User: What surface of Lactococcus lactis ferredoxin–NADP reductase does this minibinder cover?

Target: MQELDLIIVGAGPVGLYAAFYAGMRGLSVAIIESAQVPGGQPQNLYPEKLIYDIAGLPAVTGADLTKNLLEQLAQISHRLFLGESVQKIEKEEGIFSVTTDKSTRRAKGVLLTTGAGLLKPRKLGIDNEETLANEGKISYFITSLKEFEGKNVAVFGGGDSALDWSLMLEKVAKNVHLVHRRTAFRGHEITVDRVMNSNVQVHTPYTFSNLIENELELKKIKSEESLNFSIDKILVNYGFLTNQVTLAENLEVSRNGRVKADSMMQSNIEGLYVAGDASDYPGKMPLMSVGFGEAVHAINAMTKKLEFDHPLRGGHSSSIF

Starting binder: MELLKDINDDSDYYYFRLGGTQAIFDSEQFIVFLIFLEKNGLFEIMEVTFEQITKEEAEELEE

Co-folded model of the target and the binder:
Amino acid sequence: MQELDLIIVGAGPVGLYAAFYAGMRGLSVAIIESAQVPGGQPQNLYPEKLIYDIAGLPAVTGADLTKNLLEQLAQISHRLFLGESVQKIEKEEGIFSVTTDKSTRRAKGVLLTTGAGLLKPRKLGIDNEETLANEGKISYFITSLKEFEGKNVAVFGGGDSALDWSLMLEKVAKNVHLVHRRTAFRGHEITVDRVMNSNVQVHTPYTFSNLIENELELKKIKSEESLNFSIDKILVNYGFLTNQVTLAENLEVSRNGRVKADSMMQSNIEGLYVAGDASDYPGKMPLMSVGFGEAVHAINAMTKKLEFDHPLRGGHSSSIF
Amino acid sequence: MELLKDINDDSDYYYFRLGGTQAIFDSEQFIVFLIFLEKNGLFEIMEVTFEQITKEEAEELEE
């Protein structure tokens, strides 16, 4: 394996933009992404939802943002590795070895753009859950409301996401059952009131008991009382586990699992940088606009700190292209 | 869709170029990525090329 100048971990918006900027500066770049497609959360969780706070784009969907970033990135040469999960990052004699579930690649620098860590949805905790999810019976995200049109839907959760989705689903589904294991919801009082005044059927304090074909059984907490009704789809909004991945030995992370960064976006490990929602520092704002700037700052700092075996490009993009 | 018909061989690898972007996929990844490109409208705005390669060729390109 040829040694790269830079390996970028993550192909969300910040990672895609970082790769473009690094390639523009003359760095050899590979991107390694665990998902099967690039684009991160905007592409995978809300591809049809409009985003209004990207500079230069008055309104853009998550899918169109990904399209624009890939078009921009295609102007420079780089390698894209999808479906590979980075498991370990080691540094020996000033060179990083980045090990995935499929390979090991070497680079002078590494930039982490993994978002708020690996997002793993909290699950119902039933035996055949994975099979049901693969069949589309259980979902943890909604990418299209069309999948729920005319369907009987159960939404599990007690936070703002569960409440908001229940109200949105009410507009297109046949029936919506909102199920929460506590009598009190964690969501905003105004949103709870809207749900209670809607056609959403609220079931508290209940939890999942059984599912046979389309017959869902709920059981009341600390009771023998149960409810049964027909459902076609289940949406689980129990939140996400912040996966504190120990990618590198002695990597300093904050309490929320994000990588601590200095003013140059470098971690405590020399040559290992972080940008976007994966980073933490005083005053950090978890916005894509901030992450794009952090990527530029990190790469520029890299070009001054690390030694590369070839000349780099500087100056403005118009003088390069 | 004609391209999806051609890639049903599970033993195949594909070397993919999207302008300056280079990727190597197995058959399953290739199908997923083609659907992604079509769905996002990228075929209409970018030069896209790909070629079927052997496992040995894929390993050489990733060395």

Advisor: It covers the target's H78–L82 strand, the neighboring helix from A63 to A74, and a patch around V37, P38 and Q43. The binder's second strand pairs with the target strand, while its second helix and the following loop lie across the rest. All structures and binding effects here are computed, not measured.

User: Binder I45 rests against target K67 and E71. What does I45->V do?

Advisor: The mutant ranks better and becomes the baseline, the design that further edits build on. Valine touches the same two residues, so the contacts don't explain the gain.

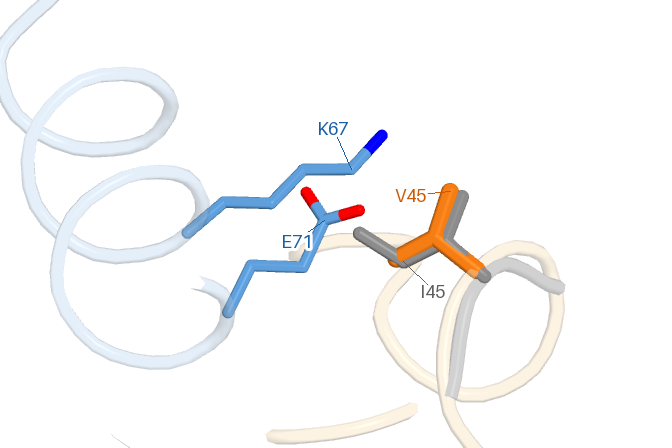
I45->V beside target K67 and E71, with the old side chain gray, the new one orange and target residues blue. Each close-up shows one of several predicted models, with close polar atoms joined by dashes; a bond that most other predictions lack is treated as absent in the text.

User: What about A23->L, where the alanine meets target L80?

Advisor: It is predicted to be very harmful, leaving no reliable bound arrangement. The paired strands probably allow little room for leucine. Alanine stays.

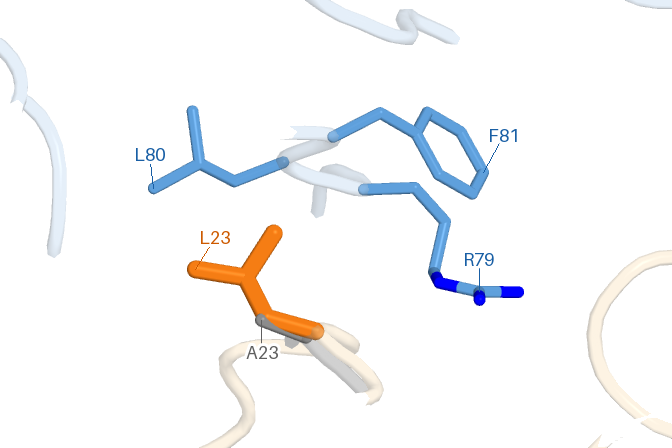
A23->L near target R79, L80 and F81, overlaid on the earlier pose.

User: Binder F36 contacts target V37, P38, Q43, T66 and L70. How does F36->A fare?

Advisor: Far worse in the ranking, so it is dropped. The binder cannot be placed with confidence, likely because a methyl group cannot span the patch the ring covers.

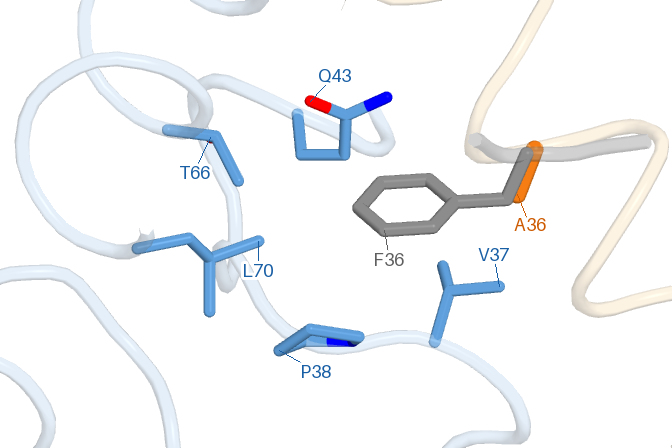
F36->A near target V37, P38 and L70, overlaid on the earlier pose.

User: Binder Q22 hydrogen-bonds to target S77, lies against R79 and pairs its backbone with H78 and L80. And Q22->I?

Advisor: This edit is predicted to impair binding severely and is not kept. No dependable complex emerges. A branched, greasy side chain may suit these polar surroundings poorly.

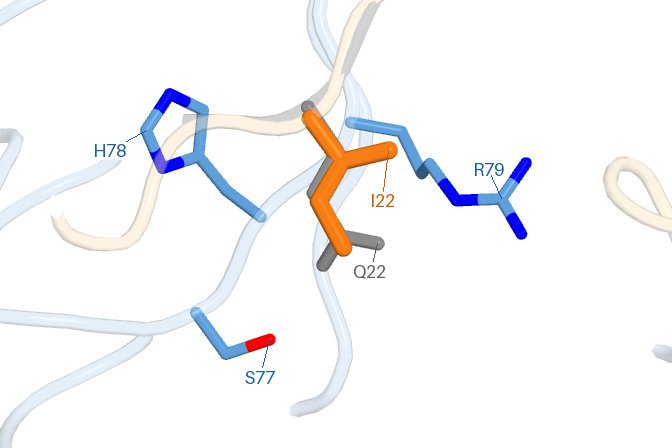
Q22->I with target S77, H78 and R79.

User: Take A23->N + I24->W + Q29->Y. Binder A23 touches target L80, I24 grazes R79, and Q29 hydrogen-bonds to the L82 backbone.

Advisor: The mutant ranks far worse, with its placement uncertain, and the baseline stands. Three enlarged side chains could crowd the target strand, but no single edit can be blamed.

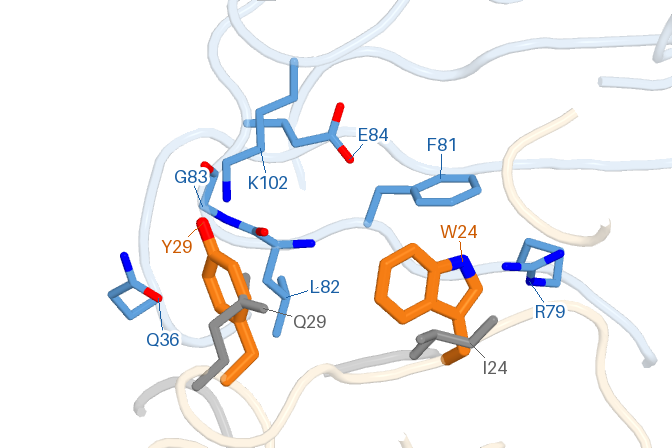
Q29->Y and I24->W near target R79, F81 and L82, overlaid on the earlier pose.

User: What if F36->Q replaces the ring lying over target V37, P38 and L70?

Advisor: That is predicted to be very harmful, and phenylalanine remains. There is no convincing bound model. Glutamine has reach, but presumably lacks the broad nonpolar face this patch favors.

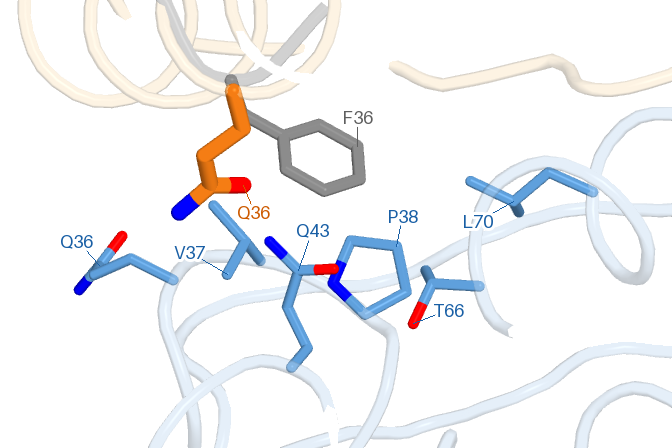
F36->Q near target P38, Q43 and L70, overlaid on the earlier pose.

User: And F36->I + L61->F + E63->Y? Besides the F36 patch, binder L61 makes a backbone hydrogen bond with target R79, and E63 brushes M1 and Q2.

Advisor: The combination ranks far worse and is discarded, having no trustworthy pose. Losing the F36 ring would fit the other results there, though the accompanying edits may contribute.

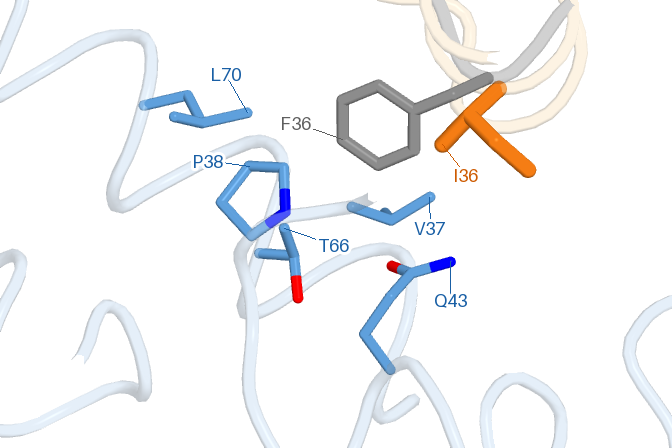
F36->I with target V37, P38 and L70.

User: Binder N40 hydrogen-bonds to target Q43 and the A63 backbone, while E62 now only skims M1, R79, F81 and R105. What comes of N40->L + E62->R?

Advisor: The pair is predicted to improve binding and joins the baseline. L40 nestles against target A63 and K67. R62 forms a salt bridge with target E84 and a backbone hydrogen bond with R105, although it nears the positive charges of K102 and R105. Binder A23 loses its packing with L80, and V45 with K67. Either the nonpolar contact or the new polar bonds could account for the gain.

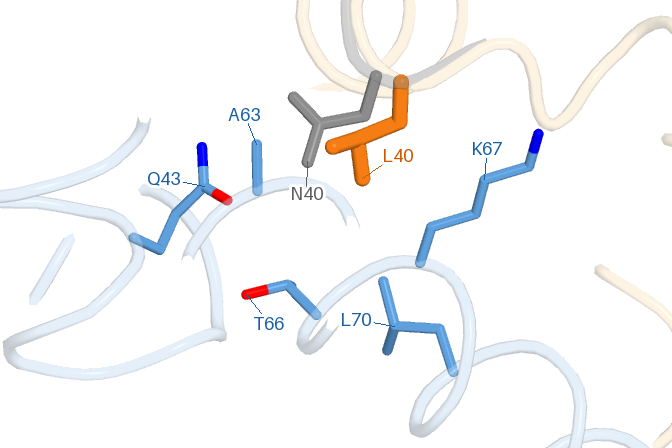
N40->L with target Q43, A63 and K67.

User: How about L18->M + V32->I + F33->W? Binder L18 grazes target A74, V32 grazes Q36 and V37, and F33 sits on P38 and L82.

Advisor: This mutant ranks better, and all three edits carry forward. W33 reaches target L80 as well as P38 and L82, while M18 and I32 remain peripheral. Binder M46 loses contact with E71 and A74. The larger ring may cover the nonpolar surface more fully, but its effect is not isolated.

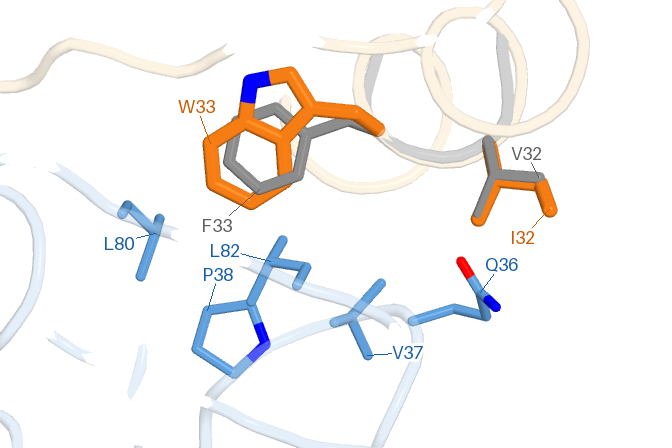
F33->W and V32->I with target Q36, V37, P38, L80 and L82.

User: Consider M18->W + W33->F + R62->Y. Binder M18 is just within reach of target A74, W33 covers P38, L80 and L82, and R62 lies near K102 with a backbone hydrogen bond to R105.

Advisor: The set is predicted to impair binding and is not adopted. W18 meets target L70 and A74, F33 keeps all of tryptophan's partners, and Y62 leans on F81 without the R105 bond. Binder V45 and M46 also gain contacts. The smaller ring or the lost bond might outweigh these additions.

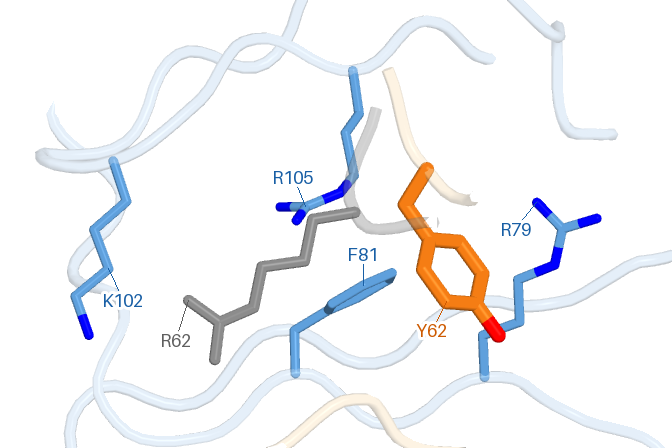
R62->Y with target F81, K102 and R105.

User: Binder L42 lies on target K67 and L70, and E60 has no lasting partner. What does L42->V + E60->I do?

Advisor: It is predicted to be harmless but no better, so the baseline holds. V42 only brushes K67, I60 has no steady partner, and binder M46 regains target E71. The leucine's packing appears dispensable, or is compensated.

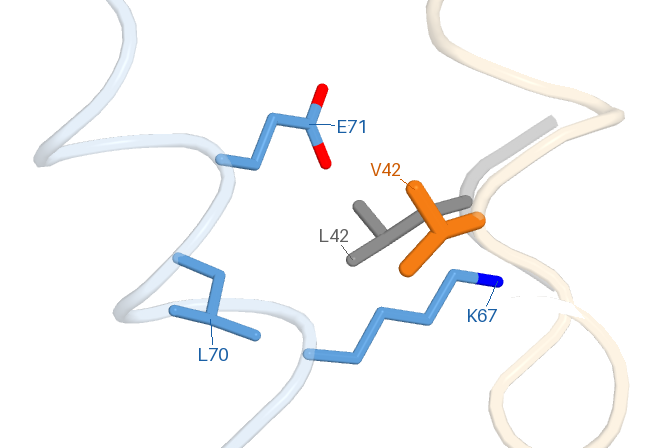
L42->V with target K67, L70 and E71.

User: And Q22->E + E63->K? Binder Q22 bonds to target S77, H78 and L80, and E63 rests on M1.

Advisor: The ranking is about the same, and neither edit is retained. E22 keeps the backbone pairing but loses the S77 bond, and K63 leaves M1. Neither lost contact seems essential.

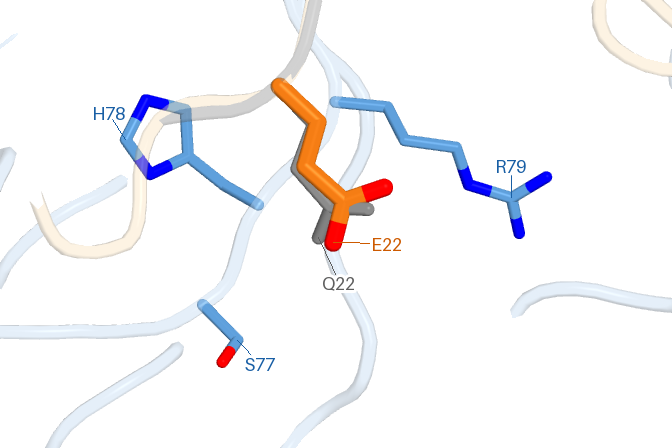
Q22->E with target S77, H78 and R79.

User: Neither binder L4 nor S27 touches the target consistently. Does L4->I + S27->N matter?

Advisor: It is predicted to be harmless, and the baseline is unchanged. Both positions stay off the interface, which likely explains the tie, even though binder A23 gains packing with target L80, and Q29 and I32 engage Q36.

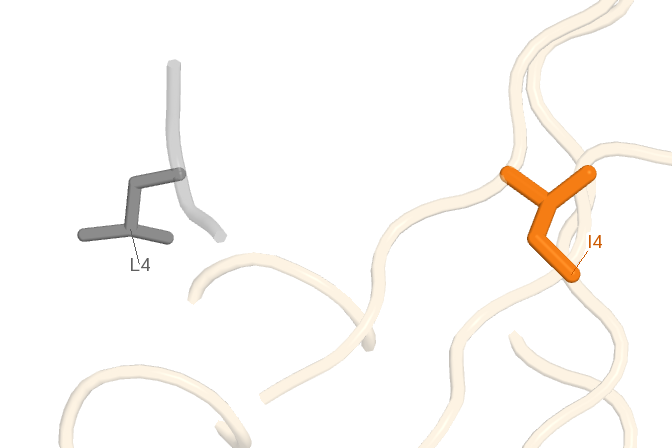
L4->I, with the old binder overlaid on the new pose and no target residue close enough to draw.

User: Binder A23 now only grazes target L80, and L40 contacts A63 and K67. What about A23->I + L40->E?

Advisor: The mutant ranks worse and is set aside. I23 presses on target L80, while binder W33 loses that contact. E40 hydrogen-bonds to Q43 and still touches A63, but not K67. Despite added contacts from binder Q22, V45 and M46, crowding at L80 or a charge replacing leucine may be costly.

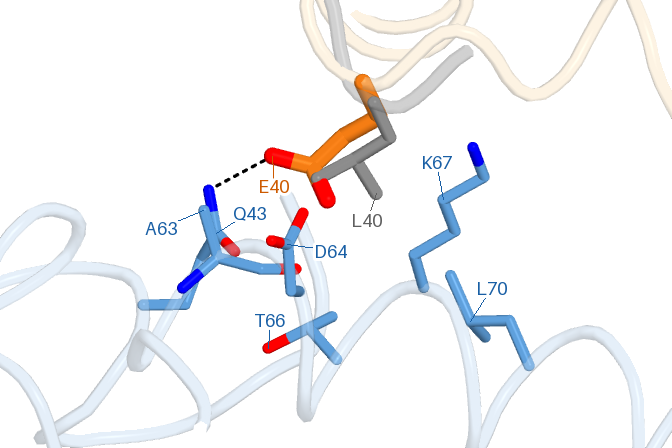
L40->E with target Q43, A63 and K67.

User: What does Q22->E do alone, given glutamine's S77 bond and backbone pairing?

Advisor: It is predicted to be harmless, without displacing the baseline. E22 still pairs with target H78 and L80, and trades the S77 bond for a salt bridge to R79, apparently an even exchange.

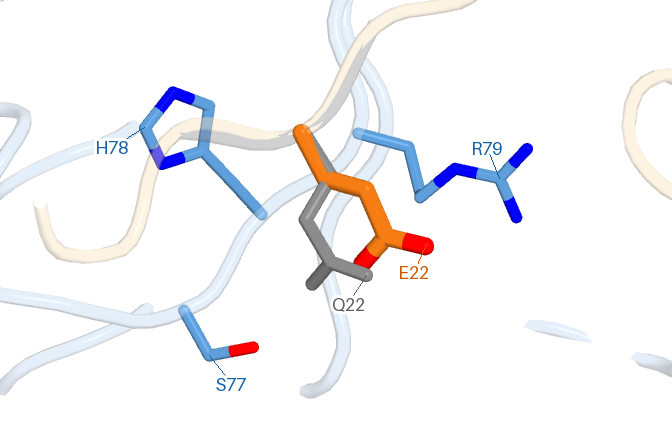
Q22->E alone, with target S77, H78 and R79.

User: Which design is best overall?

Advisor: The one carrying L18->M + V32->I + F33->W + N40->L + I45->V + E62->R. It ranks far better than the start, and its predicted interface is confident.

Final binder: MELLKDINDDSDYYYFRMGGTQAIFDSEQFIIWLIFLEKLGLFEVMEVTFEQITKEEAEELRE

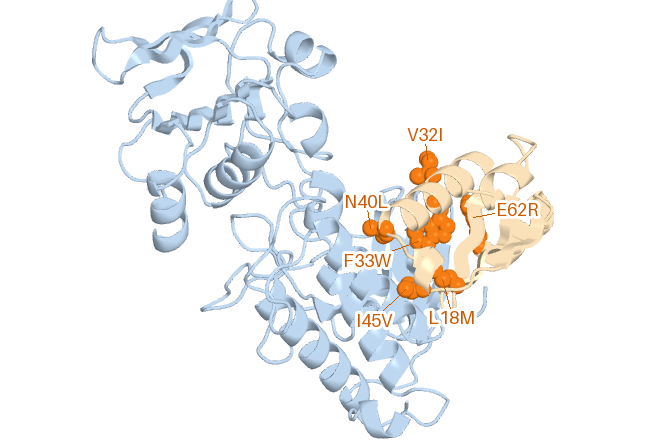
The final complex, with the target pale blue, the binder pale orange and side chains changed from the start as orange spheres.

User: So what does this target want from a binder?

Advisor: The predictions favor backbone pairing from binder G20 and Q22 to target A74, H78 and L80, supported by T21 against H78, and by F25 and Q29 at L82. Position 22 suits a polar side chain, glutamine or glutamate, and position 23 a small one.

Alongside that strand, they favor aromatic rings: F36 over target V37, P38, Q43 and L70, and W33 over P38, L80 and L82. Leucine at binder 40, against A63 and K67, and arginine at 62 belong to the best design, though their benefit, like tryptophan's, appears only in combinations. Valine is preferred to isoleucine at 45.

The changes to avoid, by these predictions, are removing the F36 ring, putting isoleucine at 22 and adding bulk at 23.